# Nanobody variants against Pseudomonas Immunity protein 8

Target, Immunity protein 8 from Pseudomonas: MNAKLKRVHSPDIYNLENHHPECSDDFSFLLQAMIGPADEDGEESFDIEVCTPKWIEKKLGLDEVLVGMHYIIVREYNYQKIIHTIEKFLLSCSGANWNEVSKKVSRLGLWEFESYEDGGHE

Starting nanobody, numbered sequentially along the chain: QWQLVESGGGLVQAGGSLRLSCTASGFTLSTFNVGWYRQTAGNEREWVAFISDEGSTDYADSVKGRFTISRDNAKNTVYLQMNSLKPEDTAVYYCAARPHGPFLRSGEPLEYWGQGTPVTVSS

All structures and effects were derived from computational predictions, and none was measured.

1. Glu54Arg+Asp58Tyr+Tyr59Asp, all in the binder's CDR2, resulted in a large predicted loss of binding relative to the starting design. Glu54 had formed a salt bridge with target Lys58, Asp58 had hydrogen-bonded to the backbone of target Tyr14, and Tyr59 had only grazed that residue. The mutant could not be placed reliably on the target. Arginine facing a lysine was a plausible source of repulsion, but its effect could not be separated from the others.

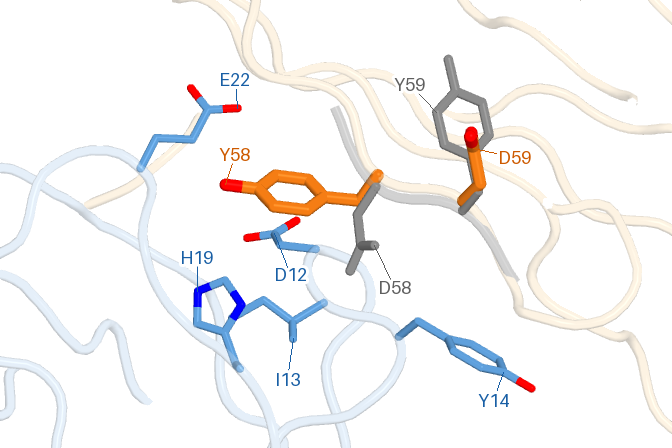
Asp58Tyr+Tyr59Asp overlaid on the earlier pose near target Tyr14, His19 and Glu22, with old side chains in gray, new ones in orange and target residues in blue. Each close-up shows one of several predicted models, with close polar atoms joined by dashes; a bond that most other predictions lack is treated as absent in the text.

2. The Ser106Pro variant was predicted to perform better against the target than the running best, which was still the starting design. Neither serine nor proline made a lasting target contact from this CDR3 position, so contacts did not explain the gain. Proline restricts the backbone and may have steadied the loop. The mutation was carried forward.

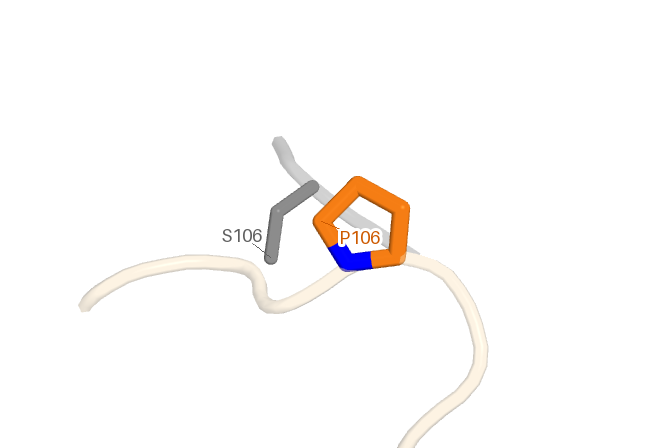
Ser106Pro, with no target residue near enough to be drawn.

3. Gly101Leu, in CDR3, was computed to be strongly affinity-enhancing. Glycine had offered only a backbone hydrogen bond to target Glu49. Leucine kept that bond and lay against target strand residues Asp47, Ile48 and Glu49 and loop residue Leu110, probably filling space that glycine had left empty. Elsewhere, binder Glu54 gained a salt bridge to target Lys59, binder His100 settled against target Glu49, and binder Trp47 lost touch with target Ile13. Binder Pro102 shifted from target Asp47 and Leu110 to Tyr71. This mutant became the running best.

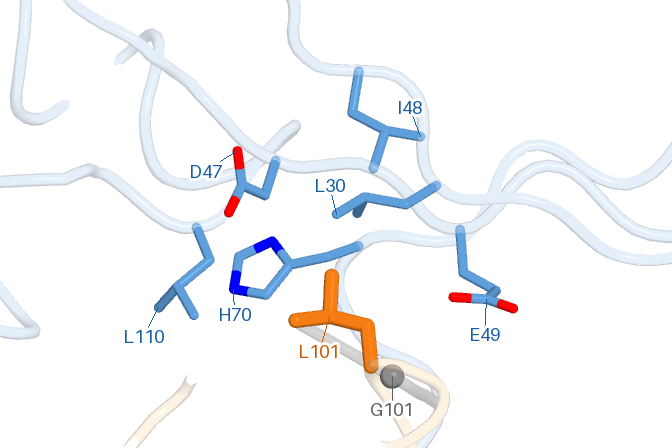
Gly101Leu with target Leu30, Asp47, Ile48, Glu49 and Leu110.

4. Leu101Phe sent predicted binding sharply downward. Phenylalanine still rested on target Glu49 but lost the backbone hydrogen bond to it, along with leucine's contacts with target Asp47, Ile48 and Leu110. Binder His100 also stopped packing against Glu49. Both side chains are hydrophobic, so the likely problem was shape, with the larger, flat ring unable to sit where leucine had. Leucine was retained.

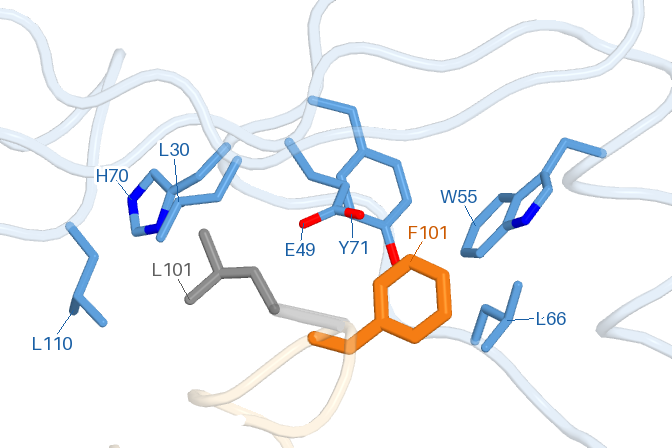
Leu101Phe with target Leu30, Glu49, Trp55, Tyr71 and Leu110.

5. With His100Val introduced in CDR3, modelled affinity fell steeply. Histidine had hydrogen-bonded to target Glu49 and lain against both it and Trp55. Valine contacted target Trp55 and Lys59 and made a backbone hydrogen bond to Trp55, but no longer reached Glu49. Binder Leu101 also lost its bond to Glu49, and binder Arg98 left target Leu30. The new helix contacts apparently could not replace the polar anchoring to the strand.

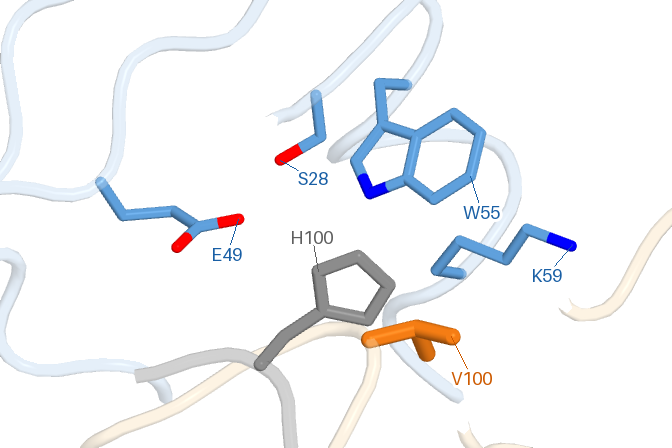
His100Val with target Ser28, Glu49, Trp55 and Lys59.

6. When the binder took on Phe103Leu, the predicted result was essentially no change in binding. The CDR3 phenylalanine had leaned on target Lys59 and Leu66, whereas leucine only brushed Leu66. Binder Pro102 gained contact with target Trp55, so either that compensated or the ring had contributed little. The running best kept Phe103.

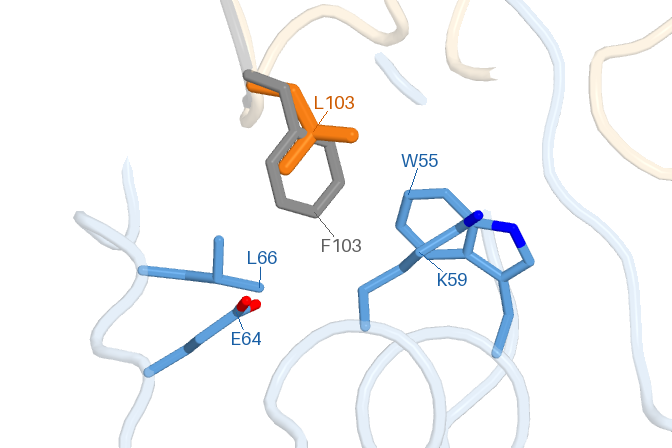
Phe103Leu with target Trp55, Lys59, Glu64 and Leu66.

7. The Phe50Pro+Asp58Ile+Arg98Ile variant performed far worse than the running best in the predictions. In CDR2, Phe50 had rested on target Asp12 and Asp58 had bonded to the backbone of target Tyr14. In CDR3, Arg98 had formed a salt bridge with Asp12 and touched target Leu30. No dependable model of the mutant complex emerged. Isoleucine side chains cannot make such polar bonds, and proline may have distorted the binder's backbone, but no single cause was isolated.

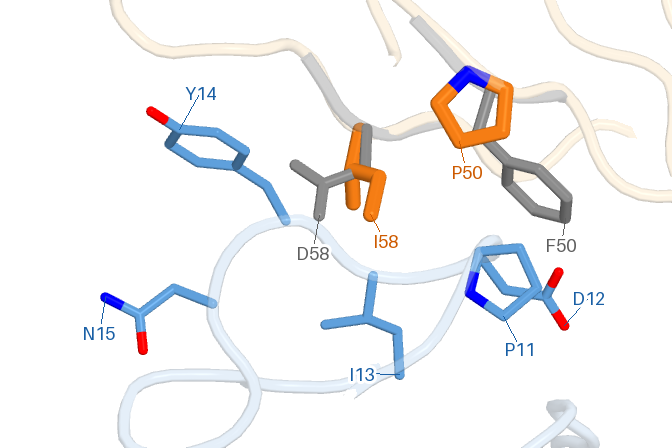
Phe50Pro+Asp58Ile overlaid on the earlier pose, with target Pro11 through Asn15.

8. Tyr59Glu+Arg98Lys+Phe103Tyr was predicted to be severely affinity-reducing. Beforehand, binder Tyr59 had skimmed target Tyr14, Arg98 had engaged target Asp12 and Leu30, and Phe103 had met target Lys59 and Leu66. The mutant's placement was too uncertain to assign new contacts. Lysine preserved the positive charge at position 98, which was evidently not enough to sustain this combination.

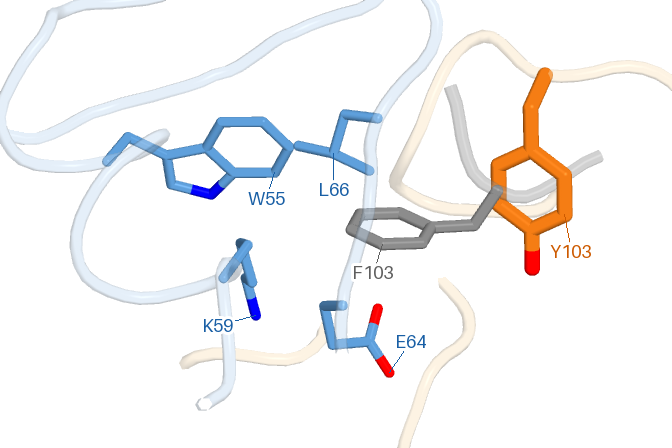
Phe103Tyr overlaid on the earlier pose, with target Trp55, Lys59, Glu64 and Leu66.

9. With Thr57Tyr+Tyr59Val+Pro102His, computed binding moved far downward. In CDR2, Tyr57 lost threonine's faint contact with target Glu22, while Val59 remained at the fringe of target Tyr14. In CDR3, His102 kept proline's contacts with target Glu49 and Tyr71, added His70 and hydrogen-bonded to the backbone of target Met69. Binder His100, however, no longer packed against Glu49. The larger residue may have displaced the loop, although the CDR2 mutations could also have been responsible.

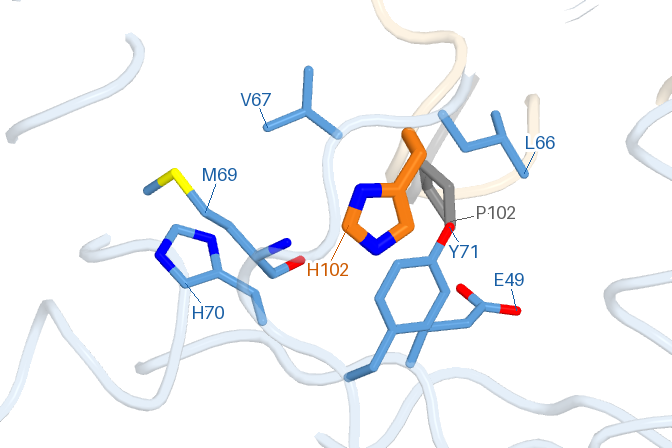
Pro102His with target Glu49, Met69, His70 and Tyr71.

10. Once Glu54Ser was introduced, the binder's expected affinity fell. Glutamate had formed salt bridges with Lys58 and Lys59 on a target helix, despite lying near the like charge of target Asp26. The short, neutral serine made no persistent contact, and binder Arg98 lost touch with target Leu30. Attraction to the lysines seemed to have outweighed any repulsion from the aspartate.

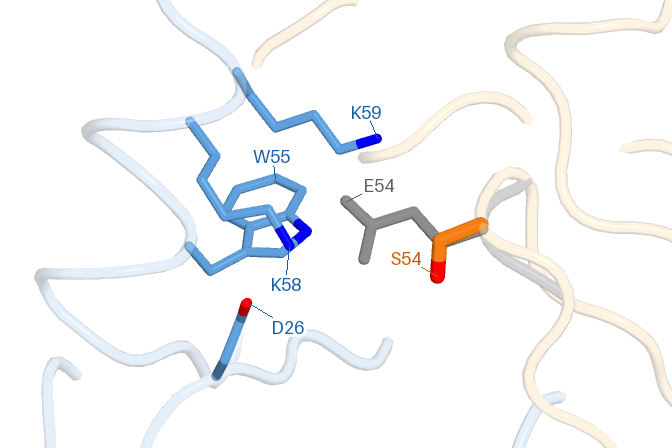
Glu54Ser with target Asp26, Trp55, Lys58 and Lys59.

11. Giving the binder Phe103Tyr alone resulted in no appreciable change in predicted binding. Tyrosine lay against target Lys59 and Leu66 just as phenylalanine had, and its hydroxyl found no new partner. This suggested that the loss in mutant 8 arose from Tyr59Glu, Arg98Lys or the combination of mutations. Phe103 stayed in the running best.

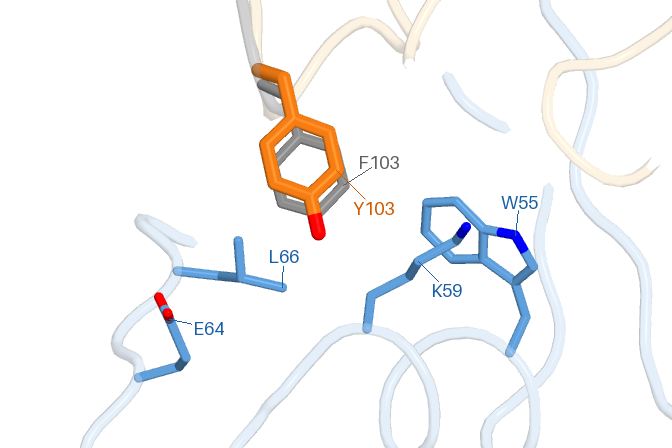
Phe103Tyr with target Trp55, Lys59, Glu64 and Leu66.

12. Against the target, the Glu54Tyr variant was modelled as performing worse than the running best. Tyrosine gave up the salt bridges to target Lys58 and Lys59 for contact with target Trp55 and a hydrogen bond to the backbone of target Ser28. Together with the serine result, this implied that negative charge served the position better than these neutral contacts did.

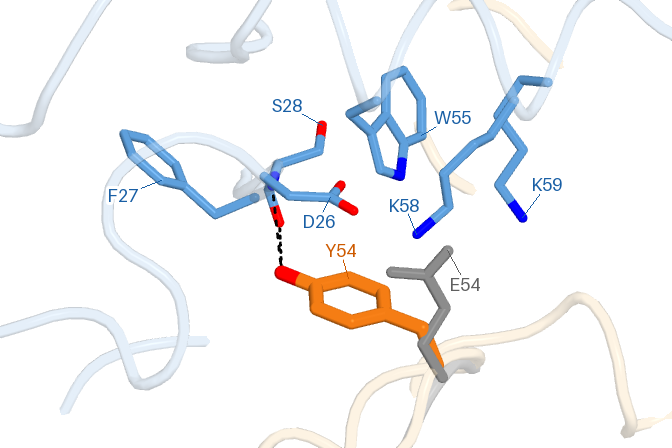
Glu54Tyr with target Asp26, Ser28, Trp55, Lys58 and Lys59.

13. Phe50Leu+Thr57Ser+Leu101Gln was computed to be strongly affinity-reducing. Binder Phe50 had contacted target Asp12, Thr57 had just reached target Glu22, and Leu101 had nestled against target Asp47, Ile48, Glu49 and Leu110. The mutant had no trustworthy bound arrangement. Putting a polar amide in leucine's place was a reasonable suspect, but that mutation was not tested alone.

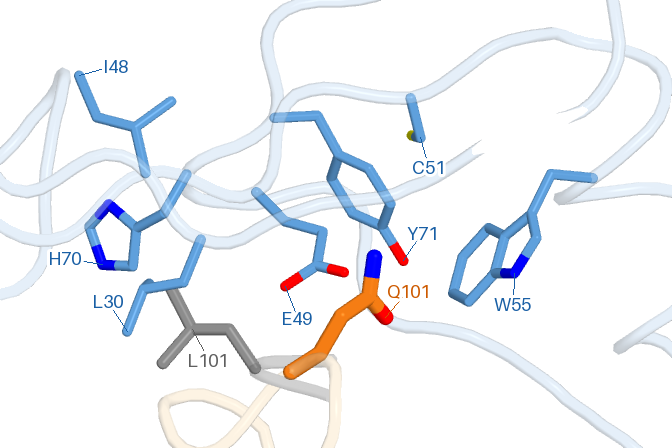
Leu101Gln overlaid on the earlier pose, with target Leu30, Ile48, Glu49 and Tyr71.

14. Asn33His+Ser56Phe+Pro102Trp drove predicted binding steeply downward. In CDR1, His33 lost asparagine's marginal contact with target Asp12. In CDR2, Phe56 traded serine's hydrogen bond to target Glu22 for contact with target His19. Trp102 spread across target Trp55, Ile56, Leu66 and Tyr71 and hydrogen-bonded to Tyr71, but left Glu49. That target glutamate also lost its packing with binder His100 and its bond to the backbone of binder Leu101. As in mutant 9, bulk at position 102 may have unsettled its neighbours, though the accompanying mutations left this uncertain.

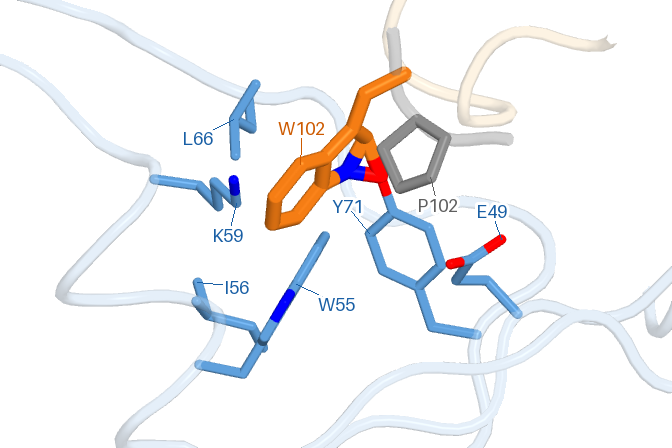
Pro102Trp with target Glu49, Trp55, Ile56, Leu66 and Tyr71.

15. With Phe50Val+Tyr59Phe+Arg98His introduced, modelled affinity rose. Binder Val50 still met target Asp12, and Phe59 still only grazed target Tyr14. His98 replaced arginine's salt bridge to Asp12 with a hydrogen bond, kept target Leu30 and added target Pro11. Binder Asn33 gained a hydrogen bond to Asp12, while binder Leu101 exchanged target Leu110 for Leu30. The smaller residues at 50 and 98 may have let the target loop fit more closely, but the gain could be credited only to the set. All three mutations were carried forward.

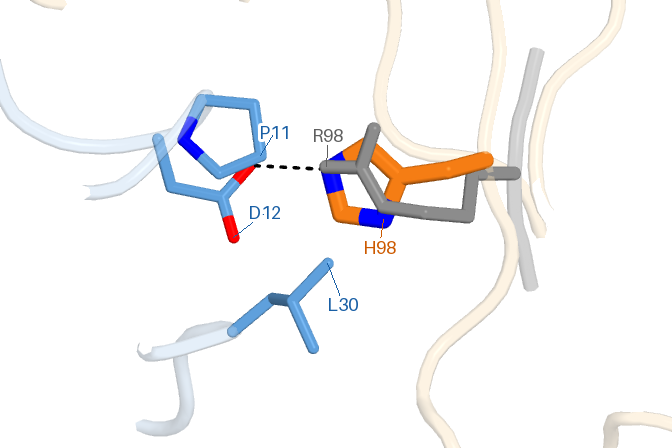
Arg98His with target Pro11, Asp12 and Leu30.

16. When the binder took on Asn33Leu, the result was a predicted loss of binding. Leucine, similar in size to asparagine, still lay against target Asp12 but could not hydrogen-bond to it. No other contact changed, which pointed to the value of a polar partner for this acidic residue. Asn33 was retained.

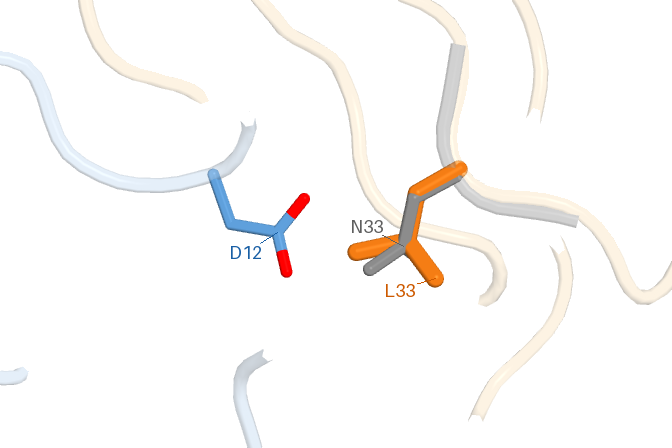
Asn33Leu with target Asp12.

17. The Val50Phe+Pro102Leu+Pro106Arg variant was predicted to perform worse than the running best. Phe50 reached target Pro11 as well as Asp12. Leu102 kept target Tyr71 but left Glu49 for Trp55 and Leu66, and Arg106 formed a salt bridge with target Glu114 where proline had had no partner. Binder Glu54 also packed against target Lys59, and binder Leu110 against the target's own Leu110. However, binder Asn33 lost its hydrogen bond to Asp12, and binder His100 its packing with target Ser28 and Glu49. These losses may have outweighed the additions, and the mutant was not kept.

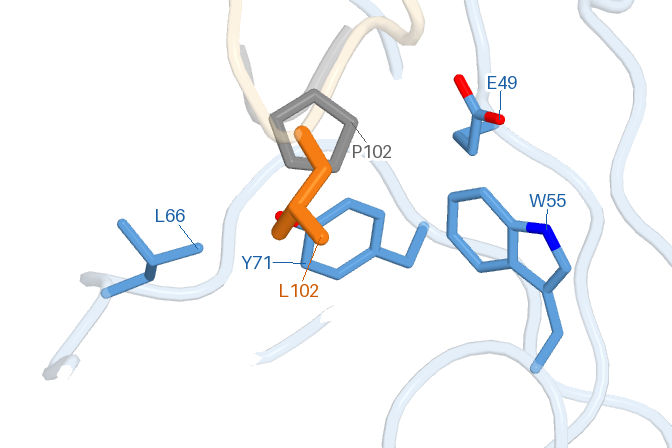
Pro102Leu with target Glu49, Trp55, Leu66 and Tyr71.

The best design overall was mutant 15, which carried Phe50Val+Tyr59Phe+Arg98His+Gly101Leu+Ser106Pro relative to the start. It ranked far above the starting design, and its interface was predicted with confidence.

Final sequence: QWQLVESGGGLVQAGGSLRLSCTASGFTLSTFNVGWYRQTAGNEREWVAVISDEGSTDFADSVKGRFTISRDNAKNTVYLQMNSLKPEDTAVYYCAAHPHLPFLRPGEPLEYWGQGTPVTVSS

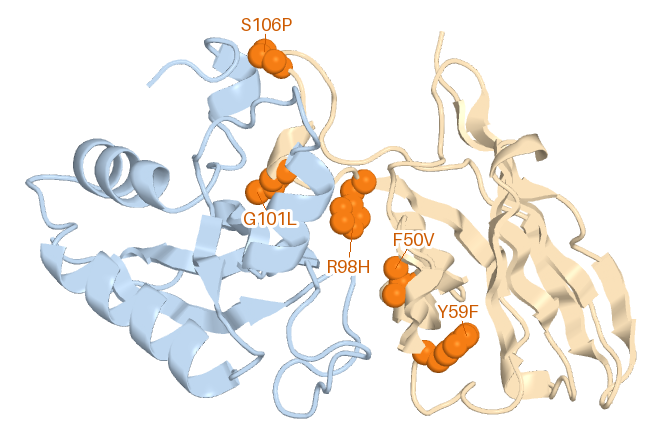
The whole final complex, with the target in pale blue, the binder in pale orange and side chains that differ from the start as orange spheres.

Above all, the predictions favored a CDR3 fitted closely to the target strand around Glu49. That meant a hydrogen-bonding histidine at binder position 100 and an aliphatic leucine at 101, where glycine seemed too small and phenylalanine too bulky. Proline appeared to suit 102, although its larger replacements came only alongside other mutations. Proline at 106 helped without lasting contact, while 103 accepted phenylalanine, tyrosine or leucine.

Around this core, the predictions favored an acidic residue at binder position 54, joining binder Asp53 opposite the target's Lys58 and Lys59 patch. Target Asp12 was best served by hydrogen bonds from binder Asn33 and His98, in a design that also carried Val50 and Phe59. Binder Trp47 and Asp58 held the backbone of the same target loop, with framework Ala60 and Asp61 against target Tyr14. The changes to avoid were removing the negative charge at 54, placing nonpolar side chains at 33 or 100, and adding bulk that gained contacts elsewhere at the expense of those with target Glu49.